Interviewer: The target is a DUF2262 domain-containing protein from Bacteroidales, possibly just one domain of it: MNHIKKLAIALLGRKREYAIKGLGVFHSKVCDWWPNERCGWWCTLQLPSYSAETVIWLDGDTSAPLPRQILDLQVLLENWKSVNERVGSRLPDESRLAHKEEIYASWQNRFYPEEIKLSEKYNNSWEITFTTYDLDYSFSFIWKNNTIQNLILDH

The starting binder is a 91-residue minibinder: EIEEVKELVDERLEELEEMVSKMEEFKKRKGGKISVLRQKRMEKVGKSVELFKAKLEILLSKTGDEDLKKFLEEKIKKAEELMERVKKVLS

Backbone model:
Amino acid sequence: MNHIKKLAIALLGRKREYAIKGLGVFHSKVCDWWPNERCGWWCTLQLPSYSAETVIWLDGDTSAPLPRQILDLQVLLENWKSVNERVGSRLPDESRLAHKEEIYASWQNRFYPEEIKLSEKYNNSWEITFTTYDLDYSFSFIWKNNTIQNLILDH
Amino acid sequence: EIEEVKELVDERLEELEEMVSKMEEFKKRKGGKISVLRQKRMEKVGKSVELFKAKLEILLSKTGDEDLKKFLEEKIKKAEELMERVKKVLS
């Protein structure tokens, strides 16, 4: 009907919200009339034991995040102790090999999960990034099958 | 209907301004060297601002409404200012 309004929506999108019990409100910018558009959905939440927020990205369509990814996220968060255990078992050796032990030795006190998203390179896996509260150091890895792959220390 | 387009443009601009402001606050607070991961994320924000500006230029080229043209020209200038702020943060 209004050509300029339709064009603006196609170019700029429209905000959408989708509430998920136990997780929070996910947000997206969707183009309601653009056919078959894949949409990113994101949520910001604070996981237990951390004093900063985590941004979580899911894939979805114009109406919601994908239901399977919601379930997979819930499993990941329920198993977060396993993530901490695996990081604790891998990070000391990796930081020693990188000659950065002083930065990463107290990682549980210095780092928080900044971002969790599905991996573009590895099927059925998460890319998880930890960063410091007060410095600019980070590490990231792929979480798949309860294991850490491609652990990268970055500064 | 023109007002709805203006509202959508302003909403997206506000989102980008907030993202850039967070980048500026982060650099001020952290000081020192920015990690490769953080720099890449900040560069993506810069690309989002560039894309936003390009979208406004498309809208500008497609409208005959003089009020909307003037509005878009003003917002394009603001997007350019955001691009300069991003460059300063990344420098």

Where do they meet?

Designer: In two areas. The target's helix from I4 to L12 offers a hydrophobic face, with K15 and K29 nearby. Its strands and loops offer an acidic patch, including E114, E115, D136 and D154. Every structure and binding change here is computed, not measured.

Interviewer: Each variant is compared with the best design so far, the baseline, and substitution positions are always the binder's. Take E to W at position 11, K to Y at 33 and R to D at 38. E11 forms a salt bridge with target K15, K33 grazes target D136, and R38 bridges to target E114 and D136. Is this variant predicted to be the better binder?

Designer: No, predicted worse. The pose shifts, W11 lies against target R14 and K15, Y33 has no lasting partner, and D38 meets target W34. Putting a negative charge toward the acidic patch probably contributes.

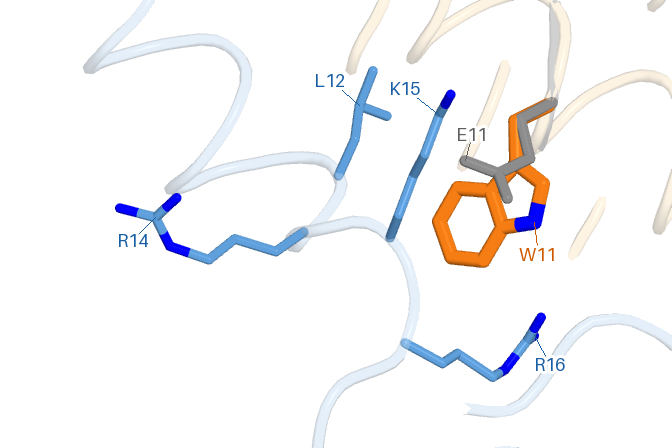
E to W at 11 near target R14 and K15, old binder overlaid on the new pose, with old side chains gray, new ones orange and target residues blue. Dashes in these pictures mark polar contacts in a single prediction; a bond that most other predictions lack is treated as absent in the text.

Interviewer: Characterise L to H at 8, E to R at 15 and R to L at 38. L8 touches target A8, I9 and L12, E15 pairs with target K15 and K29, and R38 with the acidic patch.

Designer: Strongly unfavourable: predicted binding suffers, and no reliable arrangement emerges. Plausibly, histidine suits the greasy helix poorly, arginine repels the lysines, and leucine cannot replace a salt bridge.

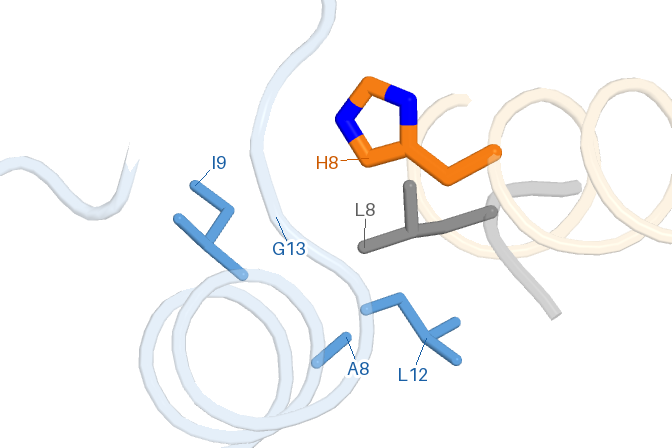
L to H at 8, with target A8, I9 and L12.

Interviewer: Give me a call on V to A at 36 and R to K at 41: keep, cut or indifferent? V36 brushes target D154 and H155, and R41 bridges to target E114 and E115.

Designer: Indifferent; predicted binding is flat, so the baseline stays. A36 remains marginal and K41 keeps both bridges, suggesting that either positive side chain serves.

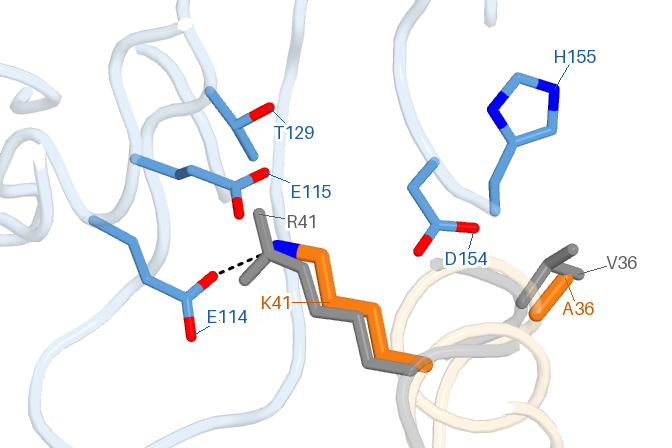
R to K at 41 and V to A at 36, with target E114, E115 and D154.

Interviewer: Hypothetically, would E to S at 1, I to L at 34 and K to A at 62 make binding worse or better? They start against target N2, faintly near target D136, and against target L7, respectively.

Designer: Better, by prediction, and this becomes the baseline. S1 loses its contact, L34 still only skims target D136, and A62 skims target I4 and L7. The contacts don't explain the gain.

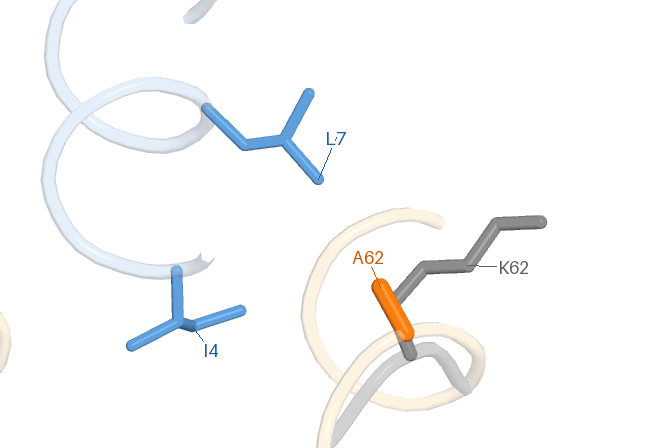
K to A at 62, with target I4 and L7.

Interviewer: Any binding benefit from V to M at 5, E to M at 11 and I to H at 58? V5 sits against target I4, K5 and A8, E11 pairs with target K15, and I58 touches target L11.

Designer: None. It's a large predicted liability, with no dependable placement. A longer residue at 5 and a polar one at 58 may disturb the hydrophobic fit, while 11 loses its charge.

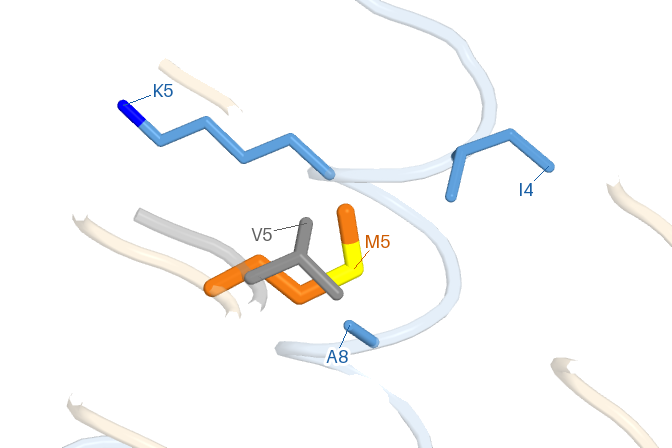
V to M at 5, with target I4, K5 and A8.

Interviewer: Consider V to Y at 5, E to I at 11 and L to F at 59. V5 and E11 start as before, and L59 nestles among target I4, L7, A8 and L11. Is this the better binder?

Designer: No, predicted far worse, and the model cannot settle on a complex. Aromatic rings may be too bulky where the helices fit closely, though the lost charge could also matter.

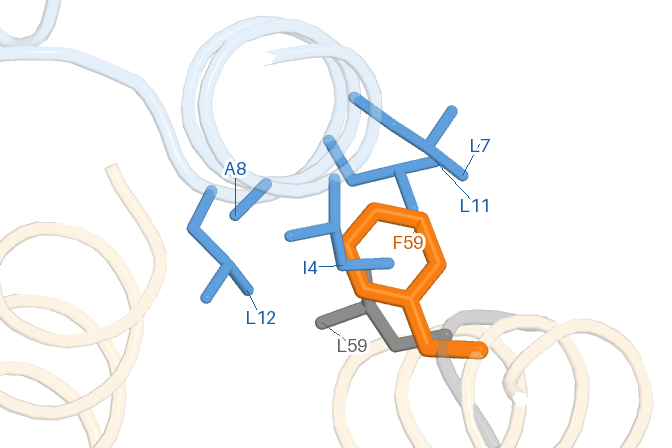
L to F at 59 on the earlier design's pose, with target I4, L7, A8 and L11.

Interviewer: Characterise K to S at 30 and L to N at 34. K30 now rests against target D136, which L34 just reaches.

Designer: Unfavourable: modelled binding suffers. N34 gains a backbone hydrogen bond to target D136, but S30 hardly reaches that loop. Losing a long, positive side chain beside an acid may outweigh the new bond.

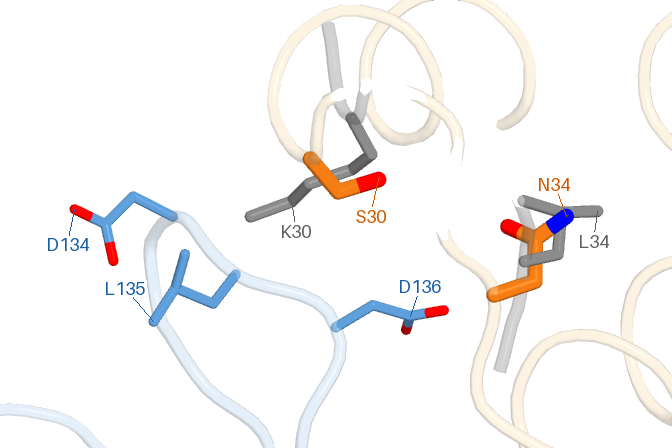
K to S at 30 and L to N at 34, with target L135 and D136.

Interviewer: Keep or cut L to Y at 34, S to F at 35 and R to I at 38? L34 is peripheral, S35 hydrogen-bonds to target D136 and touches H155, and R38 holds target E114, D136 and T131.

Designer: Cut; predicted binding worsens sharply. Y34 engages target D136 and Y137, but F35 and I38 find no stable partners, and binder R41 loses target E115. Hydrophobic groups seem poor replacements in this polar network.

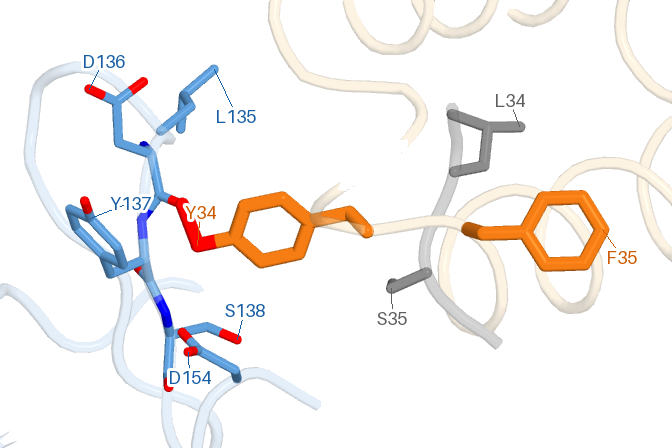
L to Y at 34 and S to F at 35 near target D136 and Y137, old binder overlaid on the new pose.

Interviewer: Would L to A at 34 and V to I at 36 make it worse or better? They lightly touch target D136 and D154, respectively.

Designer: Neither, in the prediction. A34 stays peripheral, I36 bonds through its backbone to target D154, and binder K30 loses target D136. Neither side chain appears to carry much of the interface.

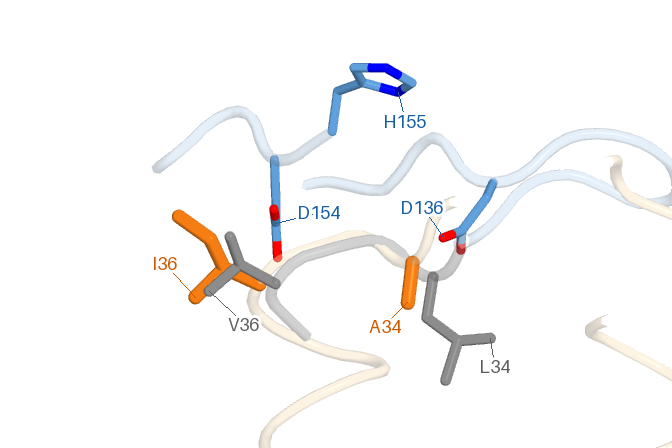
V to I at 36 and L to A at 34, with target D136 and D154.

Interviewer: Any benefit from K to N at 33, V to R at 36 and R to Y at 41? K33 and V36 sit at the fringe of target D136 and D154, while R41 bridges to target E114 and E115.

Designer: None; it's a predicted liability. N33 changes little, and R36 gains a salt bridge and backbone bond to target D154, but Y41 holds nothing. The new bridge apparently cannot repay the loss at the glutamates.

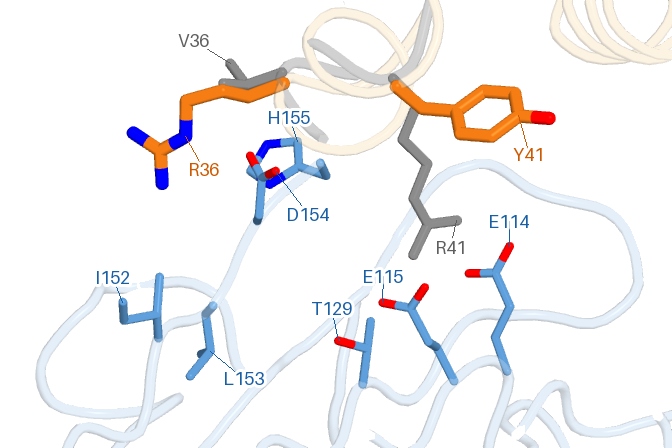
V to R at 36 and R to Y at 41, with target E114, E115 and D154.

Interviewer: Take K to R at 30, which touches target D136, and I to L at 58, which touches target L11. Is this variant predicted to bind better?

Designer: No, predicted comparable. R30 adds hydrogen bonds to the target backbone at D136 and H155, and L58 keeps target L11. Both preserve the original chemistry, which may be all that matters.

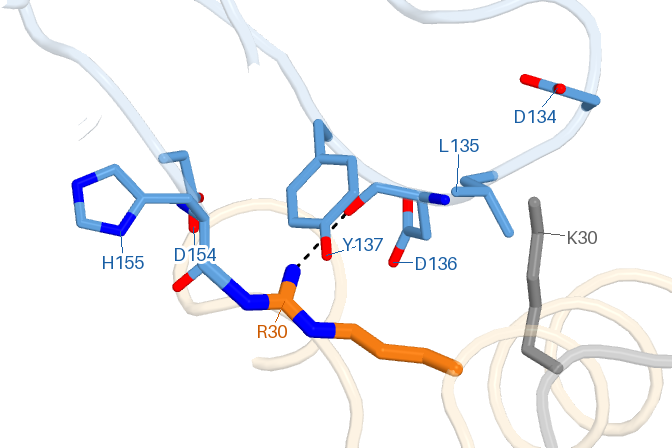
K to R at 30, with target D136 and H155.

Interviewer: Characterise R to Y at 12, L to F at 37 and L to A at 60. R12 bonds to the backbone of target L12 and G13, close to target K15 and K29. L37's backbone bonds to target D154, and L60 has no regular contact.

Designer: Neutral: predicted binding is essentially unaltered. Y12 leans on target L12, F37 keeps its bond and touches target T129 and S138, and A60 stays clear. Relief from like charges may offset the lost hydrogen bonds.

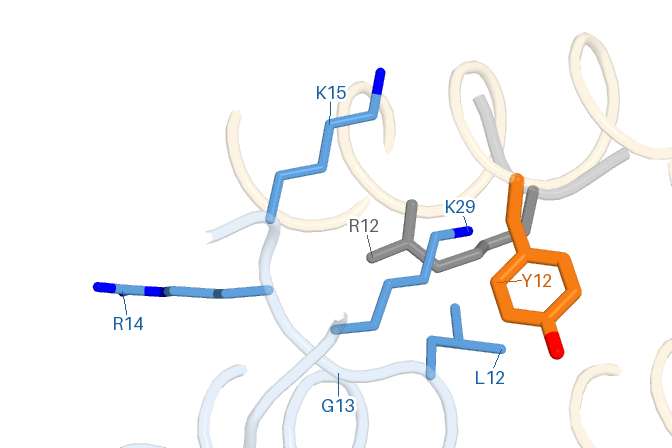
R to Y at 12, with target L12, G13 and K29.

Interviewer: Your call on R to S at 12, L to K at 37 and R to K at 41? Again, R12 bonds to target backbone beside the lysines, L37 to target D154, and R41 bridges to target E114 and E115.

Designer: Keep; predicted binding improves, giving a new baseline. Yet S12 only grazes target L12 and K29, K37 hovers near target T129 and D154, and K41 retains just target E114. Moving positive charge away from the lysines and toward the acids may help, but no substitution is isolated.

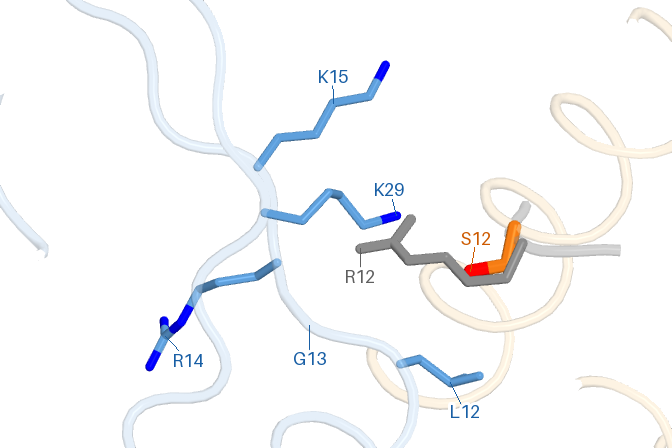
R to S at 12, with target L12, K15 and K29.

Interviewer: Would V to L at 5, E to A at 15 and S to Y at 35 be worse or better? V5 touches target I4, K5 and A8, E15 pairs with target K15 and K29, and S35 bonds to target D136.

Designer: Predicted worse. Y35 adds hydrogen bonds to target E114 and T131, but L5 loses target K5, A15 loses its bridges, and binder F26 and R38 no longer press against target D136. Those losses may outweigh the tyrosine's contacts.

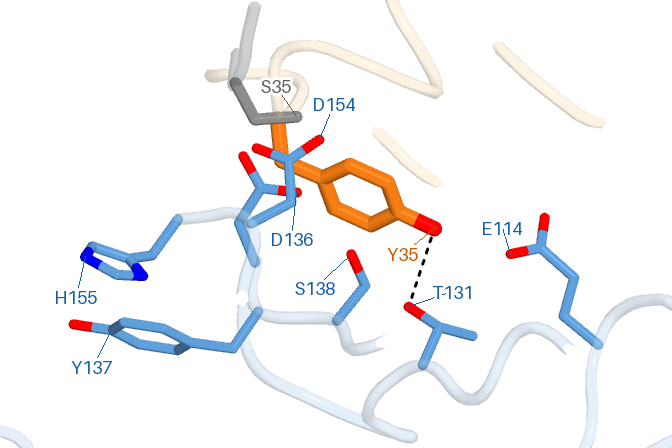
S to Y at 35, with target E114, T131 and D136.

Interviewer: Any benefit from V to R at 5, F to Y at 26 and K to F at 55? V5 faces the target helix, F26 touches target D136, and K55 lies along target L11 and L12, bonding to the former's backbone.

Designer: None. It's a severe predicted liability, without a trustworthy binding geometry. Arginine would bring bulk and charge beside target I4 and K5, and phenylalanine cannot make lysine's hydrogen bond. Either could contribute.

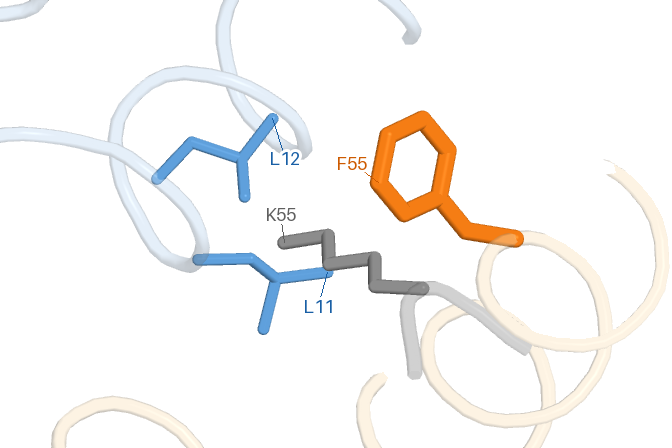
K to F at 55, with target L11 and L12.

Interviewer: Take L to I at 8, which touches target A8 and I9, and S to R at 12, which brushes target L12 and K29. Is this the better binder?

Designer: No, predicted worse. I8 trades target A8 for L12, and R12 finds no consistent partner. Restoring positive charge near the target's lysines may hurt, as may isoleucine's different branching.

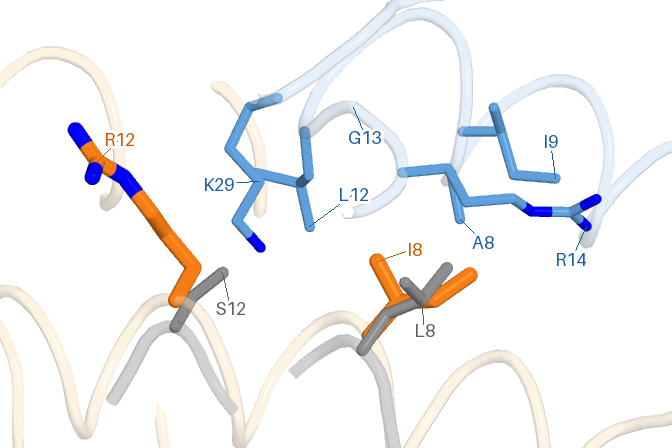
L to I at 8 and S to R at 12, with target A8, I9, L12 and K29.

Interviewer: Characterise R to Q at 29 and S to A at 35. R29 skims target Y133, while S35 bonds to target D136 through backbone and side chain, and touches target H155.

Designer: Favourable: predicted binding improves, and both are carried forward. Q29 has no lasting contact. A35 keeps the backbone bond and fits against target D136, D154 and H155. Binder K30 bonds to target Y133's backbone, V36 to target D154, and K37 bridges to target E127. Alanine may let the loop seat more snugly, though glutamine could share the credit.

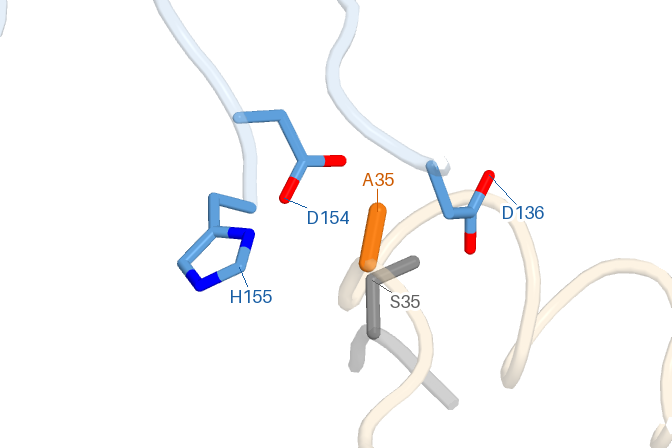
S to A at 35, with target D136, D154 and H155.

Interviewer: Which design is best overall?

Designer: That one, with a confidently modelled interface and far better predicted binding than the start: SIEEVKELVDESLEELEEMVSKMEEFKKQKGGKLAVKRQKKMEKVGKSVELFKAKLEILLSATGDEDLKKFLEEKIKKAEELMERVKKVLS

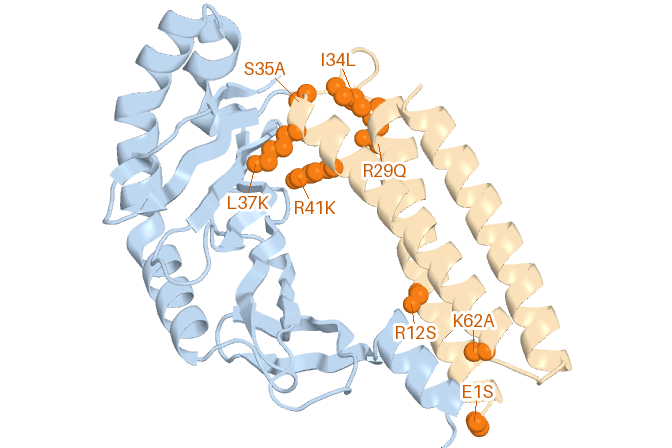
The final complex, target pale blue and binder pale orange, with side chains that differ from the start as orange spheres.

Interviewer: What does this target want from a binder?

Designer: Against its helix, the predictions favour aliphatic side chains, binder V5, L8, L59 and isoleucine or leucine at 58, alongside F52 and the backbone-bonding K55. Near its lysines, they favour glutamates at binder positions 11 and 15 and an uncharged residue at 12. At its acidic patch, they favour positive side chains at 30, 37, 38 and 41, with a small residue at 35 and backbone bonds to target D136 and D154.

Substitutions came in groups, so individual roles are inferred. Still, the predictions argue against enlarging position 5, putting aromatics at 35, or stripping the charge from 15, 38 or 41, even when new contacts appear elsewhere.